Designing a nanobody against a winged helix-turn-helix domain

The target is a winged helix-turn-helix domain-containing protein from the TACK group.

Target sequence: MNLDEYSKEQLWKMLVDAVHGSFMYASHKAYVRDSILPSQPEVSALELAERLSIPIAEGIVILEELAEAKKAQAAQPK

Starting nanobody, numbered sequentially along the chain: QVQLVESGGGSVQPGGSLRLSCVVSGYTDILLGVGWFRQVPGKGLEWVSGISVEQGTTYYADSVKGRFTISQDNAKNTVYLQMNSLKPEDTAMYYCAALFLNPITSELSAYWGKGTQVTVSS

A model of the two together, with the target as the first chain:
Amino acid sequence: MNLDEYSKEQLWKMLVDAVHGSFMYASHKAYVRDSILPSQPEVSALELAERLSIPIAEGIVILEELAEAKKAQAAQPK
Amino acid sequence: QVQLVESGGGSVQPGGSLRLSCVVSGYTDILLGVGWFRQVPGKGLEWVSGISVEQGTTYYADSVKGRFTISQDNAKNTVYLQMNSLKPEDTAMYYCAALFLNPITSELSAYWGKGTQVTVSS
């Protein structure tokens, strides 16, 4: 792994940890999942940050985790 | 074009202190975080410390916790690493790296500087 890949992974992990430490993270994620994504599946992290008054990094983490959870759900047997 | 310039390295005796600086310039994307990394010749890269630019939250590797302090001065686009109680095992080339978000494409990218040498020896 070169410096670019390693540094990107470590910095991203740090930001994820910061986001998960927010008291409101679980509530914001649930709101995006249940109230925003159903009608606006292409919403951007910047739009979430503006609408919810949250850090841009939180918007990114929410969208990535919800997309990953949806992929994992689709891959599982019923 | 994005530039990261480290400075403040040098030689000190064990127990000494140094303050590294990382000046981040030339960016138009959104700066999300900055970190310090180090490498001893013949060994892998080691993450040392990081700071979330938006939240100001700081993180440290166990090997430096309590001895090193990362901070930022947004007015000067500069991140600092205050290194106290230095040990011979802290000898390494120190690099800063920054993580950016392209607000149009949503792509993340990282950039790093050329490094600054820290040598701790009696």

All structures and binding effects here are computed, not measured, and may be mistaken.

Candidate 1. Y59->E changes a CDR2 tyrosine that lies against target M14, D17 and A18 and hydrogen-bonds to the A18 backbone. The predicted outcome is a complex of about the same stability, so the starting nanobody remains the parent sequence. The glutamate keeps only M14 and brings its negative charge near D17. Binder W112 gains a hydrogen bond to target S7, which may offset the loss.

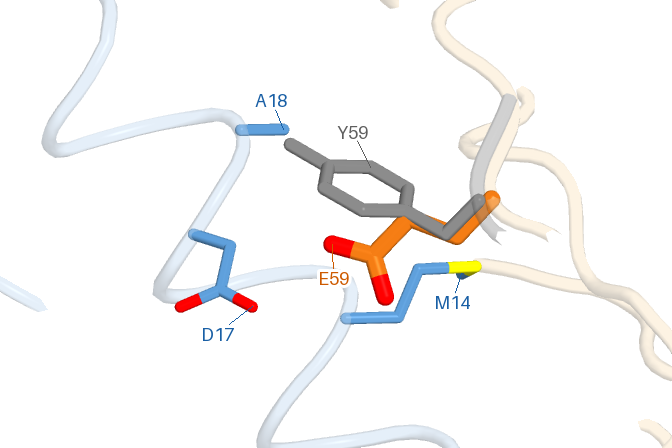
Y59->E beside target M14, D17 and A18, with the old side chain gray, the new one orange and target residues blue. In every panel, a dashed line is a polar contact in that particular model; only those that persist from model to model count as bonds in the text.

Candidate 2. I30->N and L32->H alter CDR1, where I30 touches target L46 and I56, and L32 touches target L15. According to the model, the pair likely diminishes binding greatly, and it is dropped. No reliable pose emerges. Polar groups probably suit this hydrophobic surface poorly, though either change could be responsible.

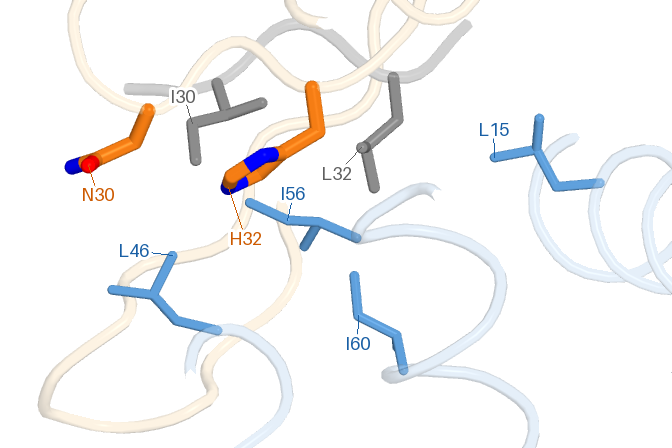
I30->N and L32->H with target L15, L46, I56 and I60.

Candidate 3. L99->Q replaces a CDR3 leucine nestled against target K8, L11 and W12. The variant behaves as a severely compromised binder in the prediction and is discarded. Its placement is uncertain. Glutamine is of similar size, so the likely problem is burying a polar amide among nonpolar side chains.

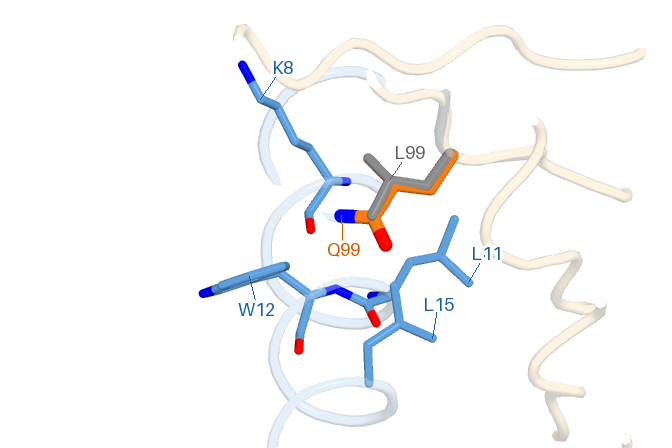
L99->Q overlaid on the parent pose, with target K8, L11, W12 and L15.

Candidate 4. E54->L removes a CDR2 glutamate that contacts target P55 and I56 and hydrogen-bonds to the backbone of I56 and A57. Relative to the parent sequence, predicted binding deteriorates sharply, and the change is rejected. The model cannot settle on a pose. Backbone NH groups at the start of a helix lack partners within it; glutamate probably caps them here, which leucine cannot do.

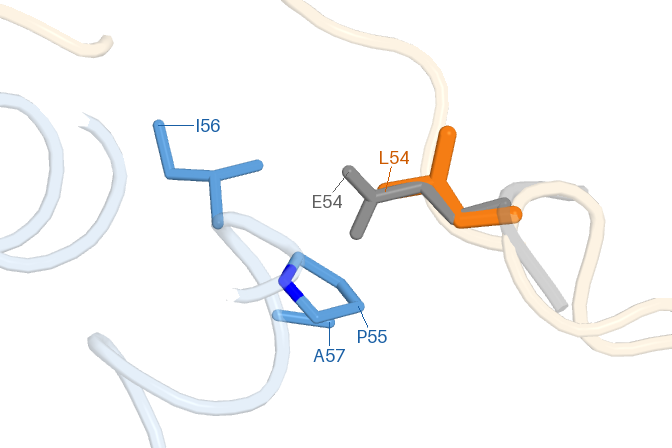
E54->L with target P55, I56 and A57.

Candidate 5. V34->L, Q55->E and Y111->D come together. In CDR1, V34 grazes target L11 and M14; in CDR2, Q55 rests on target A18 and P55; in CDR3, Y111 has no steady partner. Engineered into the parent sequence, the trio is predicted to tighten binding, and this candidate becomes the parent. L34 just reaches L11, E55 keeps P55, and D111 stays free. Binder L32 gains target I56, while binder L108 loses a backbone hydrogen bond to target K8. These shifts do not clearly explain the gain, and no single change can claim it.

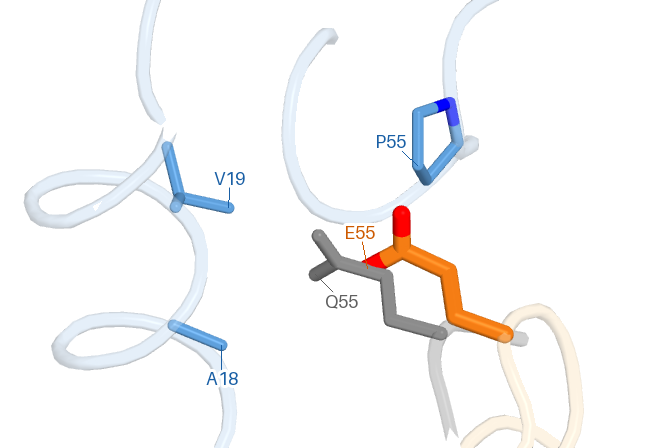
Q55->E with target A18, V19 and P55.

Candidate 6. A97->D alters a CDR3 alanine in slight contact with target S7 and L11. The computed outcome is a strongly destabilized complex, so alanine stays. There is no trustworthy pose to inspect, but a charge in this sheltered spot would probably lose its water without finding a partner.

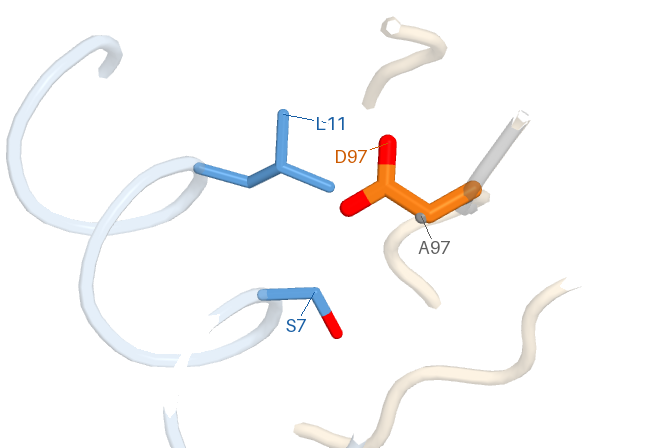
A97->D overlaid on the parent pose, with target S7 and L11.

Candidate 7. L34->I changes a residue that brushes target L11, and S52->R a CDR2 serine that brushes target M14 and L15. By the model's account, binding is likely much diminished, and neither change is kept. The pose is unresolved. Arginine may be too large and charged for this site, but isoleucine's branching could also disturb the nanobody.

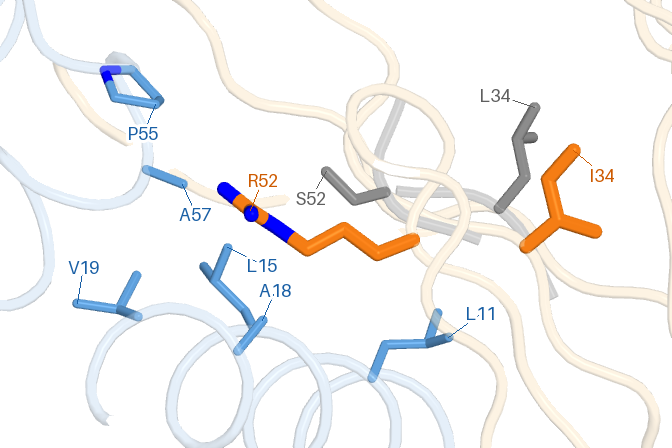
L34->I and S52->R with target L11, L15, A18, V19, P55 and A57.

Candidate 8. L101->Y replaces a CDR3 leucine resting on target I60. The variant behaves as an improved binder in the model and becomes the parent sequence. Tyrosine reaches both I56 and I60, so its broad ring probably covers more of this hydrophobic patch.

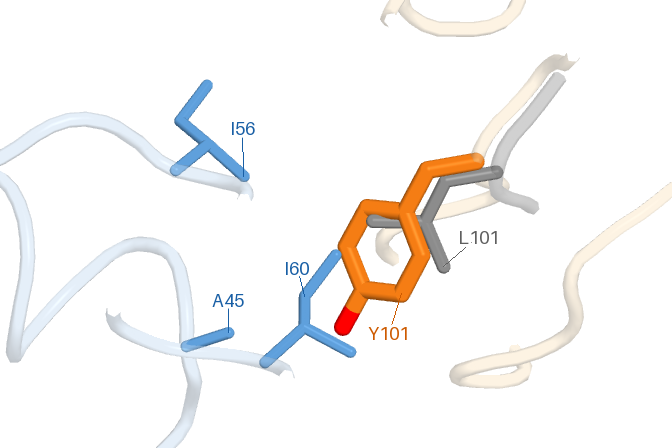
L101->Y with target A45, I56 and I60.

Candidate 9. L99->G and Y101->D change the CDR3 residues covering target K8, L11 and W12, and target I56 and I60, respectively. Compared with the parent sequence, computed binding falls steeply, and the pair is abandoned. No dependable pose is found. Glycine presumably leaves a cavity, while aspartate sets a charge against isoleucines.

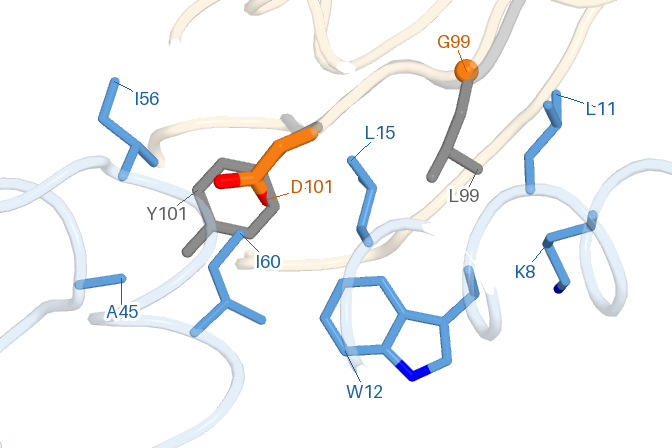
L99->G and Y101->D overlaid on the parent pose, with target K8, L11, W12, L15, A45, I56 and I60.

Candidate 10. G50->Y adds a side chain in CDR2, where glycine only skims target M14. Built into the parent sequence, it loosens predicted binding, so glycine stays. The ring contacts target L11 and M14, but binder W47 loses target Q10 and its backbone hydrogen bond to target Y6, and binder L32 moves from target I56 to I60. The bulk seems to displace a good existing fit.

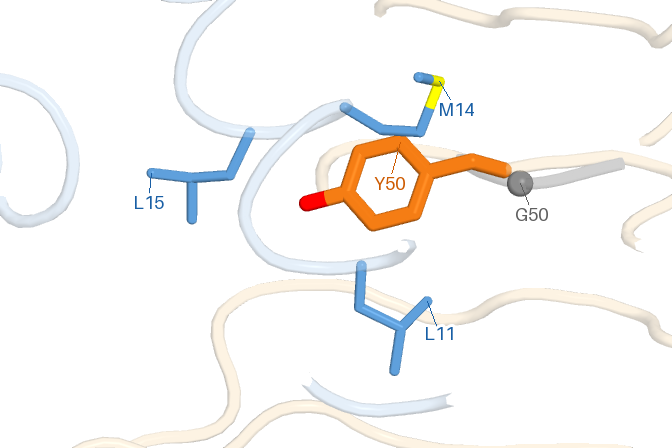
G50->Y with target L11, M14 and L15.

Candidate 11. S109->E changes a CDR3 serine at the fringe of target K8. The predicted outcome is an essentially unchanged complex, and the parent sequence stands. Glutamate forms no lasting contact, even with lysine nearby, and probably faces solvent. Binder L108 regains its hydrogen bond to K8, while binder Y59 loses its hold on target A18.

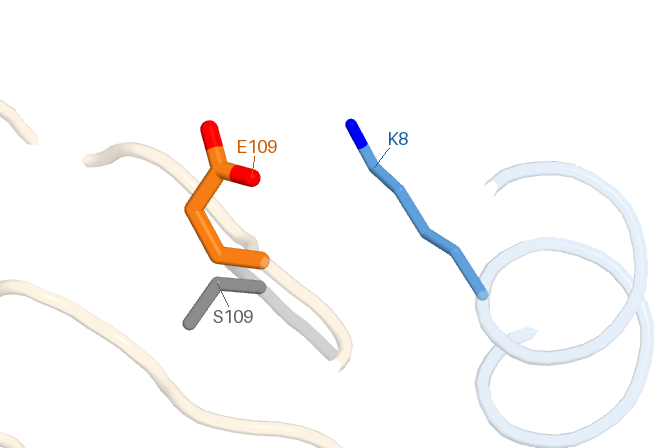
S109->E with target K8.

Candidate 12. S52->L and Y101->A alter the serine bordering target M14 and L15 and the tyrosine on target I56 and I60. The model suggests that they likely diminish binding, and they are set aside. L52 presses against M14 and L15, but A101 keeps only I60. Binder L32 trades target L15 and I56 for I60, and binder E54 loses its packing against I56. Uncovering I56 may outweigh the new contacts.

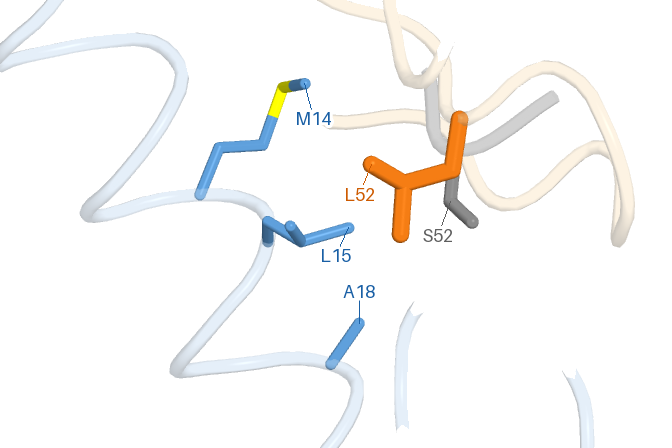
S52->L with target M14, L15 and A18.

Candidate 13. G33->W in CDR1 and A98->F in CDR3 enlarge residues that lightly touch target M14 and L11, respectively. The variant is modelled as a badly compromised binder and goes no further. W33 meets target M14, L15 and A18, while F98 finds no stable partner. Binder I30 loses target L46, binder L32 loses L15, and binder W47 loses its hydrogen bond to target Y6. One or both rings probably force the surfaces out of register.

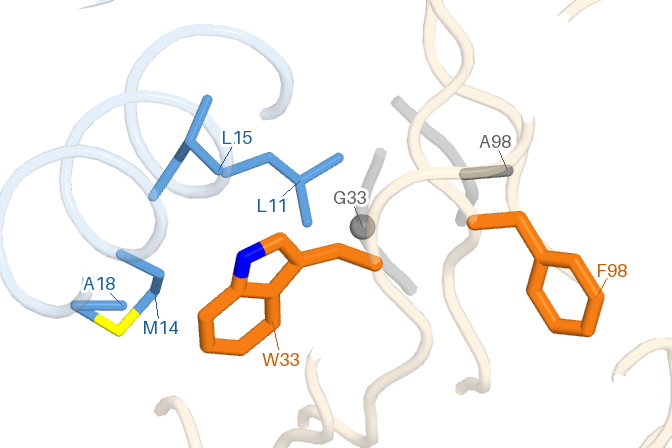
G33->W and A98->F with target L11, M14, L15 and A18.

Candidate 14. E54->K reverses the charge of the residue that touches target P55 and I56 and hydrogen-bonds to the I56 and A57 backbone. Against the parent sequence, expected binding deteriorates greatly, so glutamate stays. Lysine retains only P55, and binder L32 also loses I56. Like leucine, lysine cannot accept these hydrogen bonds, which supports the capping explanation.

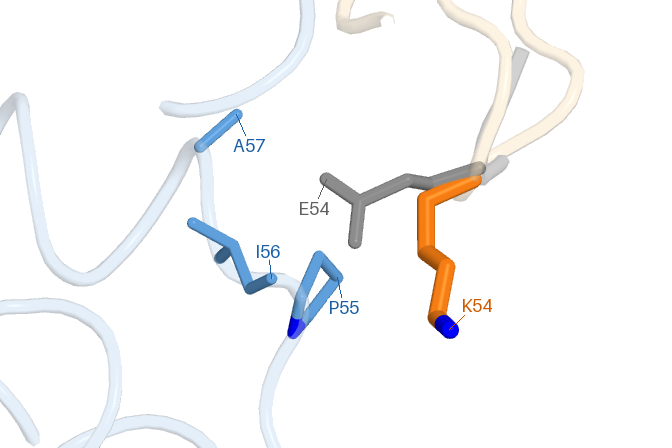
E54->K with target P55, I56 and A57.

Candidate 15. G35->V in CDR1, S52->R and S109->T change residues in marginal contact with the target: G35 with L11, S52 with M14 and L15, and S109 with K8. Introduced together, they are predicted to loosen binding markedly and are not retained. V35 contacts L11 and M14, R52 reaches target A18, and T109 is unengaged. Binder I30, L32 and F37 lose target L46, I56 and L11, respectively. Crowding is again plausible, though its source is not isolated.

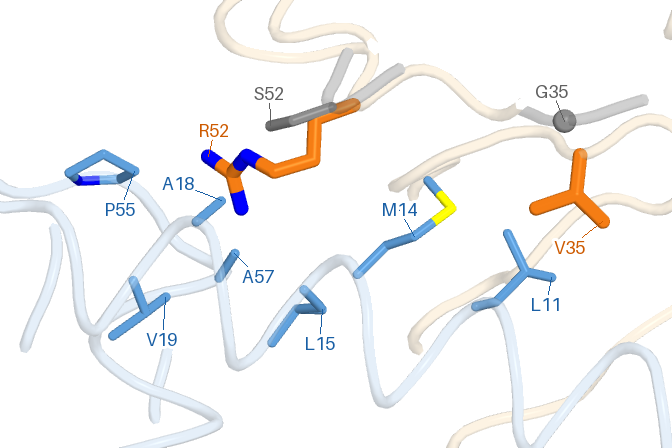
G35->V and S52->R with target L11, M14, L15, A18, V19, P55 and A57.

Candidate 16. L32->Y, Y59->A and Y101->H affect the binder's contacts with target L15 and I56, target M14, D17 and A18, and target I56 and I60, respectively. The computed outcome is a far less stable complex, and the parent sequence is retained. The pose is unreliable. Since Y59->E was tolerated, bulk at 32 or polarity at 101 is the likelier cause, although alanine at 59 was never tested alone.

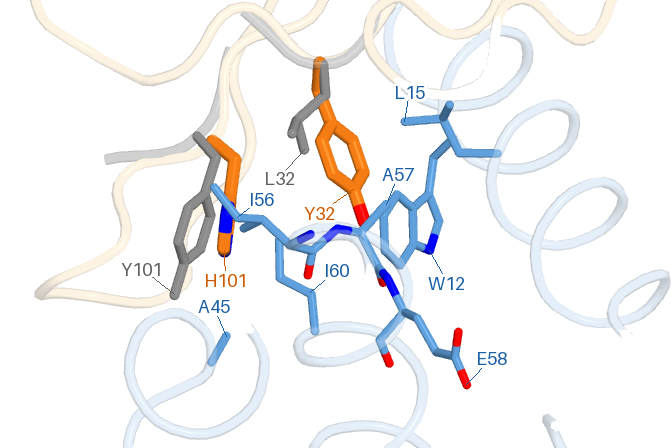
L32->Y and Y101->H overlaid on the parent pose, with target W12, L15, A45, I56, A57, E58 and I60.

Candidate 17. T58->A in CDR2 and S106->R in CDR3 replace residues with no persistent target contact. From what the model says, the pair likely enhances binding, and it enters the parent sequence. A58 remains free, while R106 hydrogen-bonds to the backbone of target E42 and lies against target S44. Binder L45 gains a backbone hydrogen bond to target Y6, and binder Y59 loses its bond to target A18. Arginine's reach to this loop may explain the gain, but the changes were not separated.

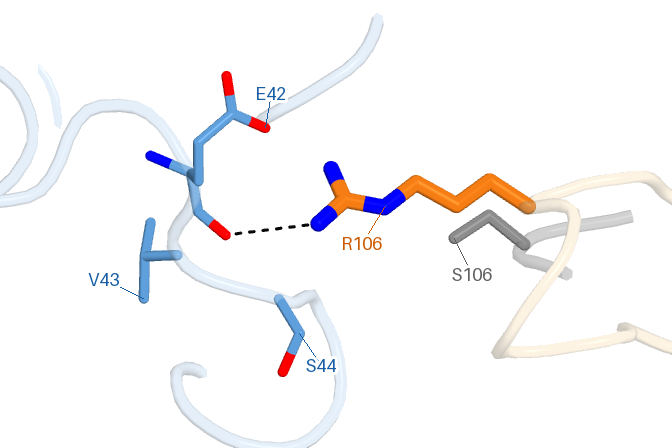
S106->R with target E42, V43 and S44.

Candidate 18. Y101->L, L108->E and A110->L change CDR3 residues now touching target I60, W12 and K8, respectively. The variant is predicted to be a much poorer binder and is not adopted. No convincing pose results. Restoring leucine at 101 undoes an earlier gain; charge against W12 or crowding at K8 could add to the loss.

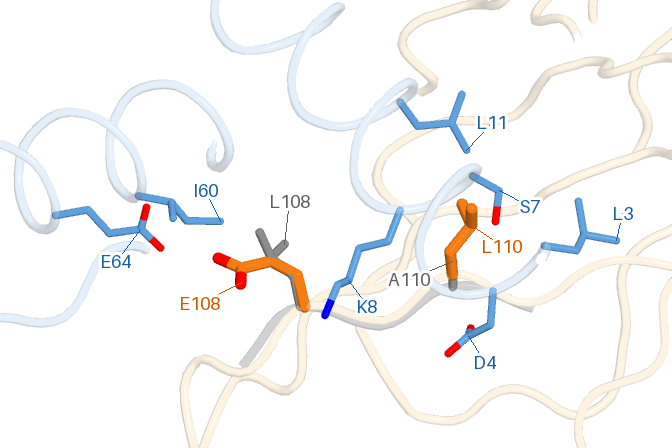
L108->E and A110->L overlaid on the parent pose, with target L3, D4, S7, K8, L11, I60 and E64.

The best design is candidate 17, carrying V34->L, Q55->E, T58->A, L101->Y, S106->R and Y111->D. It has a confidently modelled interface and is predicted to bind far better than the starting nanobody.

Final sequence: QVQLVESGGGSVQPGGSLRLSCVVSGYTDILLGLGWFRQVPGKGLEWVSGISVEEGTAYYADSVKGRFTISQDNAKNTVYLQMNSLKPEDTAMYYCAALFYNPITRELSADWGKGTQVTVSS

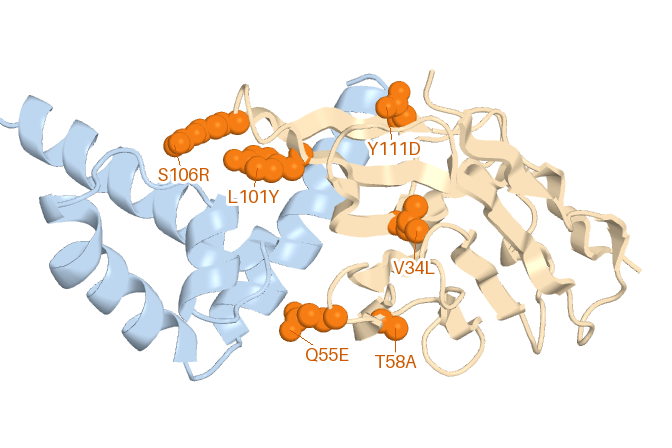
The final complex, with the target pale blue, the binder pale orange and side chains that differ from the start as orange spheres.

For this target, the predictions favor hydrophobic coverage with precisely placed polar contacts. On the binder, leucine at 99 suits target K8, L11 and W12, and tyrosine at 101 suits the patch around target I60. Nonpolar I30, L32 and L108 are worth keeping against target L46, I56, L15 and W12. Framework residues F37, L45, W47 and W112, never varied, hold the target from L3 to L11. Position 54 favors a hydrogen-bond acceptor, here glutamate, for the backbone of target I56 and A57, and arginine at 106 appears useful beside target E42 and S44.

Binder positions 59 and 109 tolerate glutamate. The predictions disfavor charge at 97, polarity at 99 and bulk at 50 and, on the weaker evidence of combined changes, larger residues at 33, 35, 52 and 98. Added contacts do not appear to help when they displace those already in place.